User: The target is a PilZ domain-containing protein from Thermodesulfobacteriota.

Target sequence: MIDLRRYPRCLTKLNAYFPDEEDPYEVSNISYKGCFIRTEKKIPIKKLVYVEIEIPDVGLVPIYGVIIHHGTPENPGLGIEIVDIDKNMRHVWNYYLKALLYIEEAKKAYKKALEESGKEEASEETKSEEGSEGS

Starting minibinder: NLIQEMMKDIRRELKKAAKKLGKRLKKKGKVSKKEENKEQLKAVAKVLEKVKKKYMAKGGSKEAYKLIASIHKSAARMNFQ

Backbone model:
């Protein structure tokens, strides 16, 4: 898994298909440059892999990646750094992720609004000098 | 392009709906975690349906349509902690 300060992870329940396998594996999170596939498969770190990740209603996104870790005993799987995404489906991956990130932004906005006191009635641009009594 | 416009609308409308929901539930008081999650899911679903209808009216591409439907399905499975 790449250092993700630049590439936030979104929780998912997508299906991934490995070559010559009919049954999917769960993709539990994705980012612009990586994914984690829940599986007991043991594929060596640094090995190049090909998987297809299904975006519901849209189709399969061919992913070319490199194994970078195997998860944990409680959550075994394959941490994959994405090397390339099929040219015809790259925009699907990017827009789908962008939408998930916007939902995460909304979750934060919800929590902030839920936690804000009723005292703060002005816009966020209001100067804080209004903290005196009697207002 | 049309998909980029759609994405901008999704972002804006999601934030607006989320802020409105947070203020409403704060005023309501006690809300279980289960009810909170249900309300957040409904708010997201309503936004996605609204944006979908808007871009359907503009002759939106089949690709944009499938994308927003996919996002809607994924959002329905989300757990809002």
């Amino acid at each position: 898994m790449i250092d993700l300060r630049r590439y936030p992870r979104c929780l998912t329940k997508l299906n991934a298909y490995f070559p010559d396998e009919e049954d999917p594996y769960e993709v539990s999170n994705i980012s612009y440059k990586g994914c984690f596939i829940r599986t007991e498969k043991k594929i060596p770190i640094k090995k190049l892999v090909y998987v297809e990740i299904e975006i519901p209603d849209v189709g399969l996104v061919p992913i070319y990646g490199v194994i970078i870790h195997h998860g944990t005993p409680e959550n075994p799987g394959l941490g994959i750094e994405i090397v390339d995404i099929d040219k015809n489906m790259r925009h699907v991956w990017n827009y789908y992720l962008k939408a998930l990130l916007y939902i995460e932004e909304a979750k934060k906005a919800y929590k902030k609004a839920l936690e804000e006191s009723g005292k703060e009635e002005a816009s966020e641009e209001t100067k804080s000098e209004e903290g005196s009594e009697g207002s | 392009n049309l998909i980029q416009e759609m994405m901008k609308d999704i972002r804006r409308e999601l934030k607006k709906a989320a802020k409105k929901l947070g203020k409403r539930l704060k005023k309501k008081g006690k809300v279980s975690k289960k009810e909170e999650n249900k309300e957040q899911l409904k708010a997201v679903a309503k936004v996605l349906e609204k944006v979908k209808k808007k871009y359907m009216a503009k002759g939106g591409s089949k690709e944009a349509y499938k994308l927003i439907a996919s996002i809607h399905k994924s959002a329905a499975r989300m757990n809002f902690q």

Expert: Every structure and outcome here comes from computational prediction, with nothing measured in a lab.

User: Quick check on the first round, binder Ser74→Ile: gain, loss, or wash?

Expert: A predicted loss, so the starting design remains the running best. Ser74, on the binder's third helix, packs against target Tyr96 and hydrogen-bonds to it. Isoleucine keeps the packing and reaches target Leu100, but has no hydroxyl for the bond. Losing that bond, along with some packing elsewhere, probably outweighs the new contact.

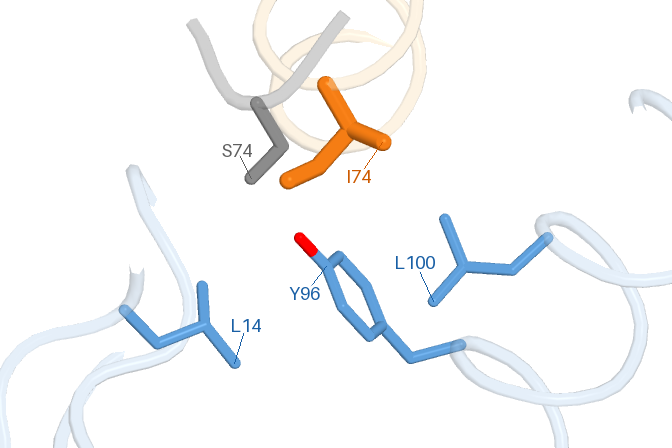
Ser74→Ile, with the old side chain gray, the new one orange, and target Leu14, Tyr96 and Leu100 blue. Dashes in these pictures mark polar contacts in a single prediction; only those that persist from model to model count as bonds in the text.

User: Is the effect of Arg11→Pro on affinity positive, negative, or null?

Expert: Strongly negative in the prediction. Arg11, on the binder's first helix, lies against target Tyr102 and forms a salt bridge with target Glu105. Proline still touches the tyrosine, but loses the charge pairing and may also distort the helix.

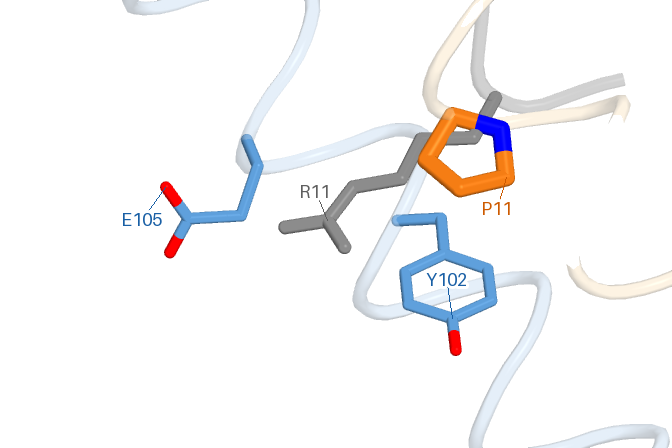
Arg11→Pro beside target Tyr102 and Glu105.

User: What is your verdict on Arg77→Lys + Asn79→Val: a help, a hindrance, or neither?

Expert: A predicted help, and the pair joins the running best. Both sit late in the binder's third helix. Position 77 only grazes target Lys13 either way, while position 79 goes from brushing target Lys107 to packing against target Ile103. Binder Met78 moves from that isoleucine to target Thr12, Lys13 and Leu14. Valine plausibly suits its nonpolar partner, but neither mutation is tested alone, so the credit belongs to the pair.

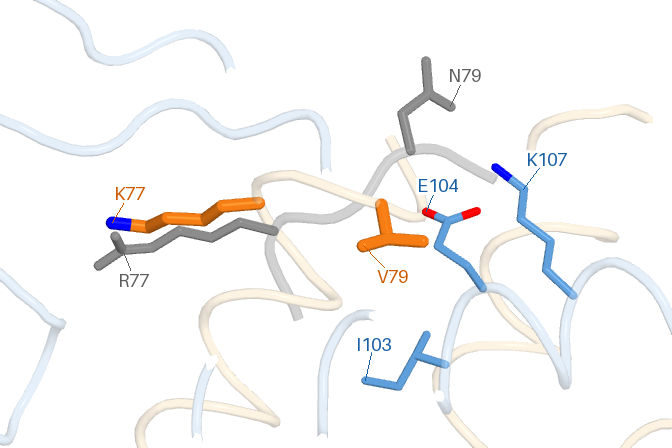
Arg77→Lys + Asn79→Val near target Ile103, Glu104 and Lys107, with the old binder laid onto the new pose.

User: After Met7→Phe, does binding go down?

Expert: No, predicted binding goes up, and this mutation is carried forward too. In the first helix, methionine touches target Tyr95, Lys98, Ala99 and Tyr102. Phenylalanine keeps all but the alanine, while binder Ile3 slips away from target Tyr95. With no new partner to explain the gain, one inference is that a rigid ring fits better between the tyrosines.

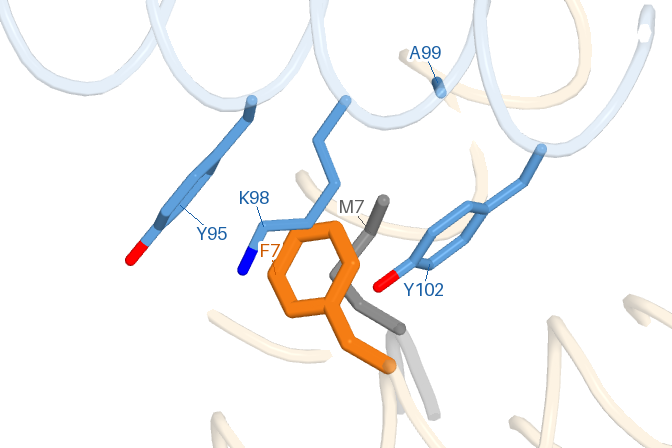
Met7→Phe among target Tyr95, Lys98, Ala99 and Tyr102.

User: Met78→Tyr: gain, loss, or wash?

Expert: A computed loss, so methionine stays. From the third helix it contacts target Thr12, Lys13, Leu14 and Leu100, and tyrosine gives up the last of these. A flexible, nonpolar chain may follow this surface better than a stiff ring with a polar tip.

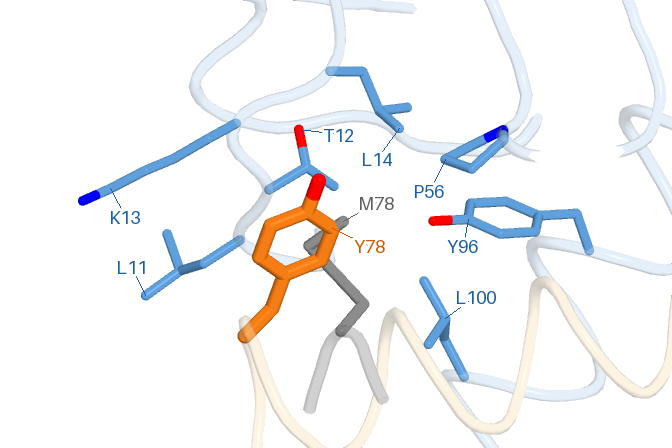
Met78→Tyr with surrounding target residues including Thr12, Lys13, Leu14 and Leu100.

User: Is Val79→Leu positive, negative, or null for affinity?

Expert: Negative, by a large predicted margin. Binder Val79 sits against target Ile103 and Glu104, whereas leucine merely skims target Lys107. The binder shifts, and its Val44 also loses target Ile103. Both side chains are hydrophobic, so the compact shape of valine seems to matter.

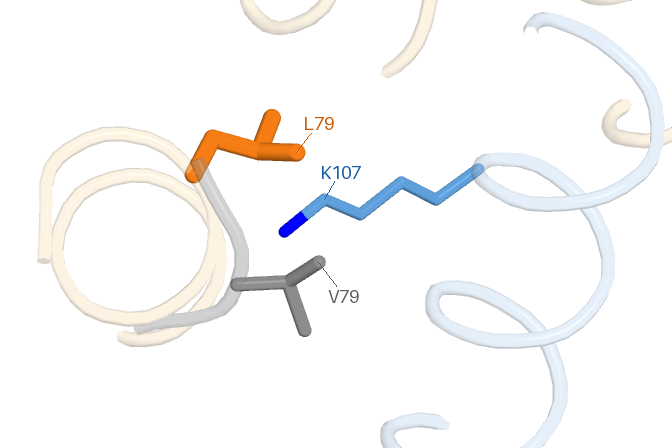
Val79→Leu near target Lys107, with the old binder laid onto the new pose.

User: Does Ile71→Thr help, hinder, or neither?

Expert: Neither, really, in the prediction, so the running best keeps isoleucine. This third-helix residue contacts target Val58, Val92, Tyr95 and Tyr96, of which the smaller, more polar threonine retains Val58 and Tyr95. Binder Leu67 picks up target Val92 and Tyr95, which may compensate.

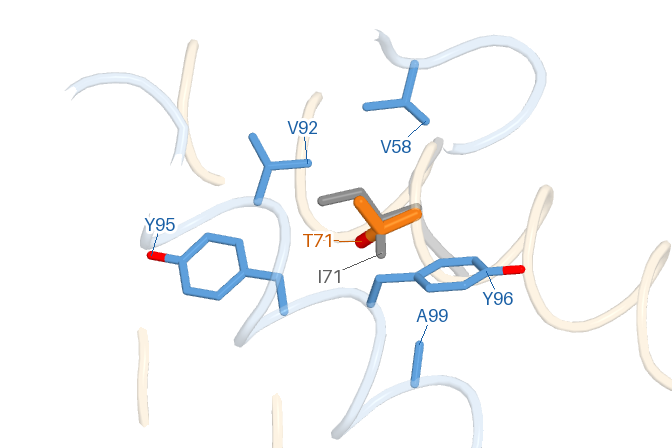
Ile71→Thr facing target Val58, Val92, Tyr95, Tyr96 and Ala99.

User: Does binding drop with Arg11→Lys + Gly22→Lys?

Expert: Yes, modelled binding drops sharply. Lysine keeps the charge at binder position 11, yet loses the salt bridge to target Glu105 and the packing against target Tyr102. Further along the first helix, glycine hardly touches the target, while the new Lys22 meets target Ser117. The pose also shifts. Shorter reach at 11, added bulk at 22, or both could be responsible.

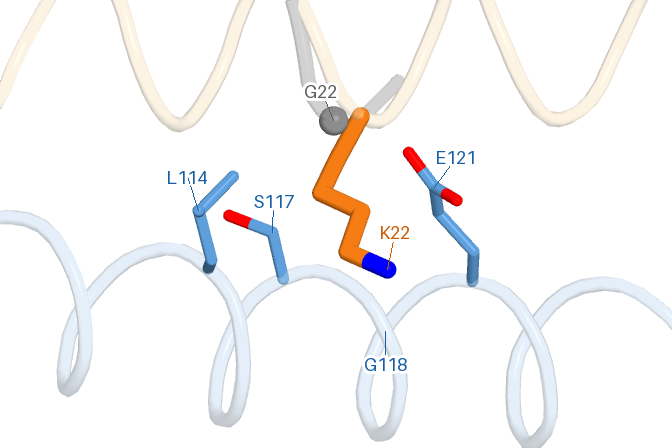
Gly22→Lys near target Leu114, Ser117, Gly118 and Glu121, with the old binder laid onto the new pose.

User: Quick check on Lys23→Leu + Leu67→Pro: gain, loss, or wash?

Expert: A predicted wash, and neither is kept. Both original residues are marginal to the interface. Binder Leu23, in the first helix, now rests on target Ala113, while binder Pro67, in the third, has no stable target contact. Proline usually strains a helix, so either it is tolerated here or the two effects offset each other.

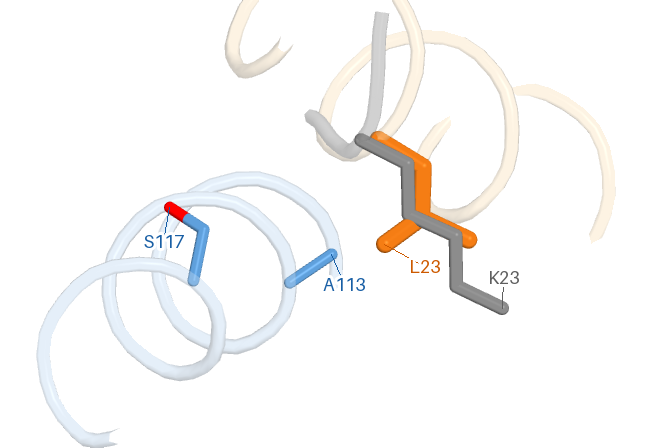
Lys23→Leu beside target Ala113 and Ser117.

User: Is the effect of Gln40→Met positive, negative, or null?

Expert: Strongly negative for computed affinity. Both side chains reach from the second helix to target Tyr110, so the local contact does not explain it. The pose shifts, however, and binder Ile68 and Ile71 lose target Tyr95 and Val58 respectively, while other contacts form. Glutamine's polar amide may help hold the earlier arrangement.

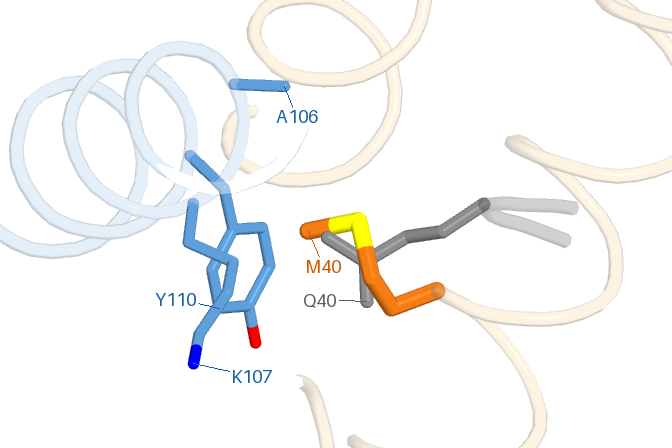
Gln40→Met near target Ala106, Lys107 and Tyr110.

User: Your verdict on Ile68→Phe: help, hindrance, or neither?

Expert: Neither, as modelled, and isoleucine stays. Either side chain leans from the third helix onto target Tyr95. The larger ring finds no additional partner, suggesting that isoleucine already supplies enough nonpolar surface.

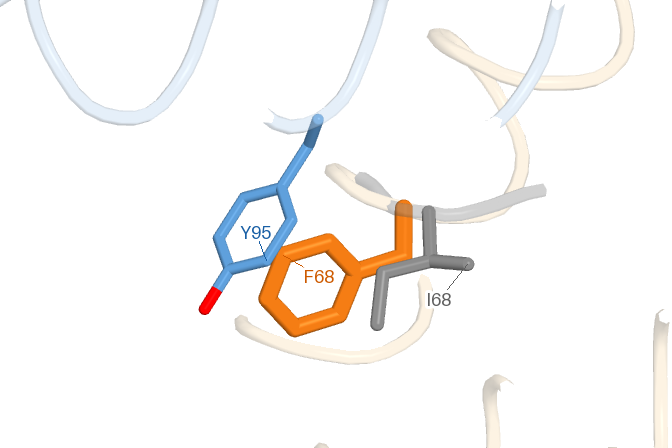
Ile68→Phe next to target Tyr95.

User: After His72→Phe, does binding weaken?

Expert: No, predicted binding stays about level, so histidine remains. It touches target Ala99 from the third helix, and phenylalanine adds target Tyr102 and Ile103. Binder Leu14 and Val44 lose that same isoleucine, though, so the ring may simply redistribute the packing.

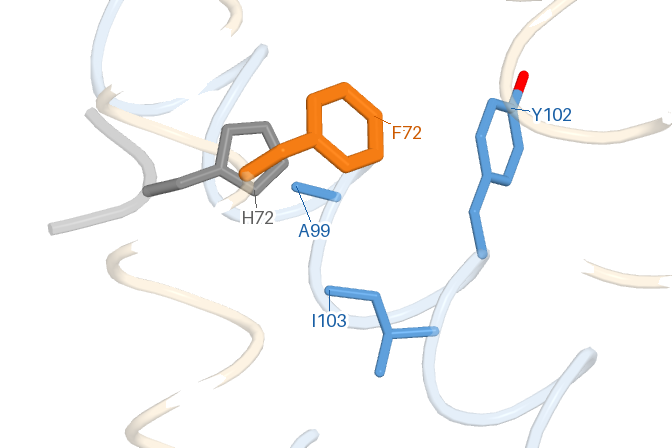
His72→Phe with target Ala99, Tyr102 and Ile103.

User: This round is Ala18→Arg + Ala75→Phe: gain, loss, or wash?

Expert: A large predicted loss, and the binder can no longer be placed reliably. In the running best, Ala18 on the first helix fits against target Ala106 and Tyr110, and Ala75 on the third against target Tyr96, Ala99 and Leu100. Alanine lets helices approach closely, so crowding at either or both sites is plausible, but there are no trustworthy new contacts to confirm it.

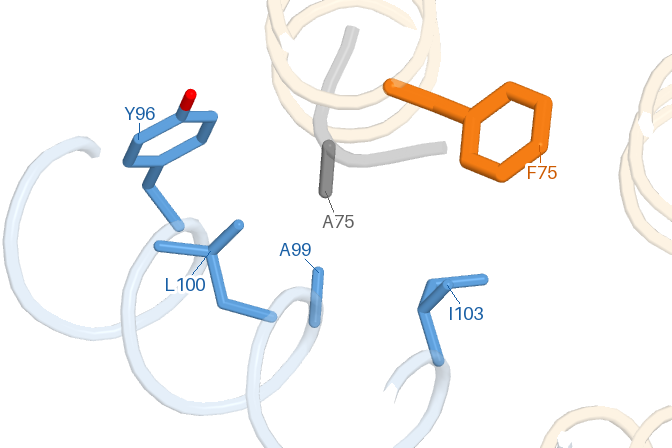
Ala75→Phe near target Tyr96, Ala99, Leu100 and Ile103, with the variant laid onto the earlier design's pose.

User: Is Phe7→Tyr + Leu21→Glu positive, negative, or null for affinity?

Expert: Predicted to be strongly negative. Binder Tyr7 trades packing against target Tyr95 for a hydrogen bond to its backbone and adds target Ala99, in a shifted pose. Binder Glu21, also in the first helix, keeps leucine's contact with target Tyr110 and adds target Leu114. Both bring polar groups into largely nonpolar contacts, which may be costly, though their effects cannot be separated.

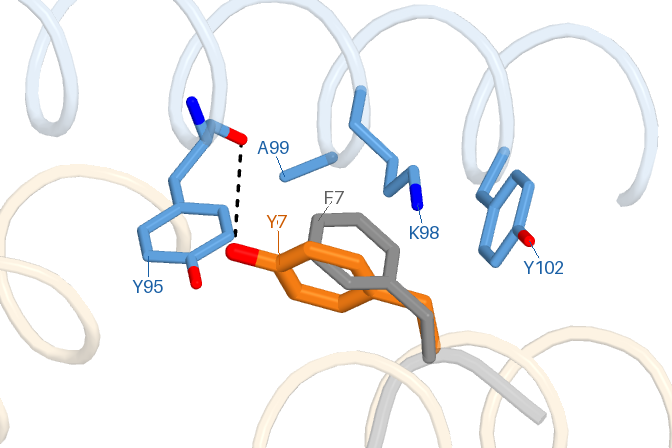
Phe7→Tyr among target Tyr95, Lys98, Ala99 and Tyr102, with the old binder laid onto the new pose.

User: Is Ile3→Leu + Gln81→His a help, a hindrance, or neither?

Expert: A hindrance to modelled binding. At the start of the first helix, leucine packs against target Tyr95, which isoleucine only brushes. At the binder's tail, histidine loses glutamine's faint touch on target Lys13. Contacts elsewhere come and go, and nothing clearly explains the decline or ties it to one mutation.

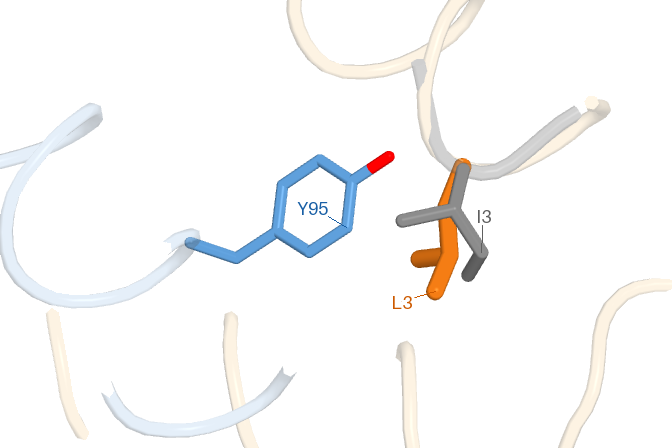
Ile3→Leu beside target Tyr95, with the old binder laid onto the new pose.

User: Does binding go down with Lys26→Arg?

Expert: No, it is expected to stay about level, and lysine is retained. Late in the first helix, lysine lies against target Leu114 and Ser117. Arginine contacts target Leu114 and Glu116 and hydrogen-bonds to the target backbone at Ala113 and Glu116. Such bonds at the interface's edge may gain little because water competes for them.

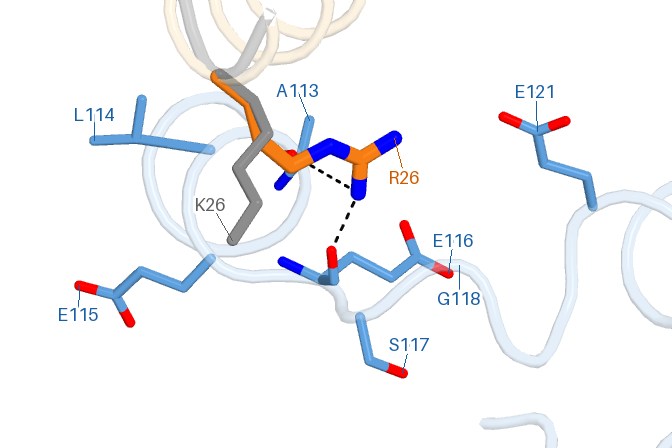
Lys26→Arg near target residues including Ala113, Leu114, Glu116 and Ser117.

User: And Lys26→Trp: gain, loss, or wash?

Expert: A computed wash, leaving the running best unchanged. Tryptophan keeps lysine's partners, extends to target Gly118 and Glu121, and hydrogen-bonds to the latter. These lie beyond the end of the target's helix, where a possibly mobile chain may offer little grip.

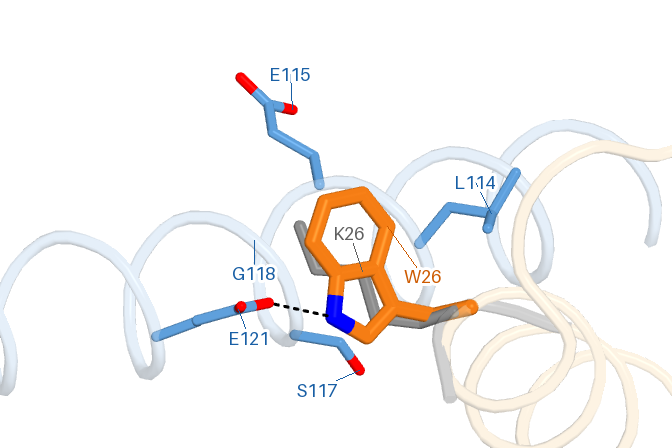
Lys26→Trp with target Leu114, Glu115, Ser117, Gly118 and Glu121.

User: Is the effect of Leu67→Phe on affinity positive, negative, or null?

Expert: Roughly null in the prediction, so leucine stays. It scarcely reaches target Val58, His91 and Val92 from the third helix, whereas phenylalanine settles against target Val58, Val92 and Tyr95. Together with the earlier round involving proline here, this suggests the position contributes little.

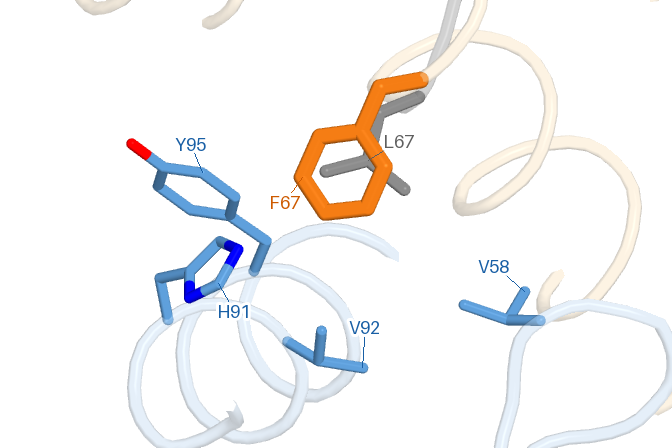
Leu67→Phe near target Val58, His91, Val92 and Tyr95.

User: Which design is best overall?

Expert: The one carrying Met7→Phe + Arg77→Lys + Asn79→Val. Its predicted binding is far better than the starting design's, and its interface is modelled with confidence.

Final sequence: NLIQEMFKDIRRELKKAAKKLGKRLKKKGKVSKKEENKEQLKAVAKVLEKVKKKYMAKGGSKEAYKLIASIHKSAAKMVFQ

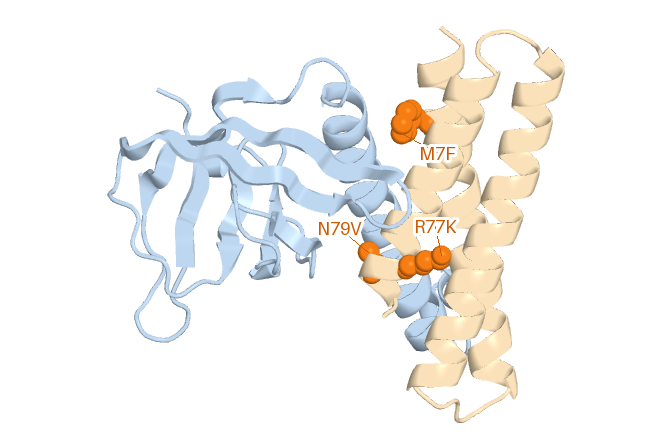
The final complex, with the target pale blue, the binder pale orange, and side chains that differ from the start as orange spheres.

User: What does this target want from a binder?

Expert: The predictions favor close, mostly nonpolar packing along the target's helical face from Tyr95 to Tyr110. On the binder's first helix, that means phenylalanine at 7 against target Tyr95 and Tyr102, and arginine at 11 paired with target Glu105. On the second, they favor glutamine at 40 beside target Tyr110, which also hydrogen-bonds to binder Glu36.

On the third helix, they favor a small hydrogen-bonding serine at 74, flexible methionine at 78 reaching target Leu14 and Leu100, and compact valine at 79 against target Ile103. In the final model, binder Ser74 bonds to the backbone of target Pro56, and binder Lys77 forms a salt bridge with target Asp57.

The predictions argue against proline at binder position 11, methionine at 40, isoleucine at 74, tyrosine at 78 and leucine at 79. Bulk at 18, 22 or 75 and added polarity at 7 or 21 also look risky, though that evidence comes only from paired mutations. Larger side chains at 26, 67, 68 and 72 bring no clear predicted benefit, so fit at the central positions appears to matter more than extra contacts.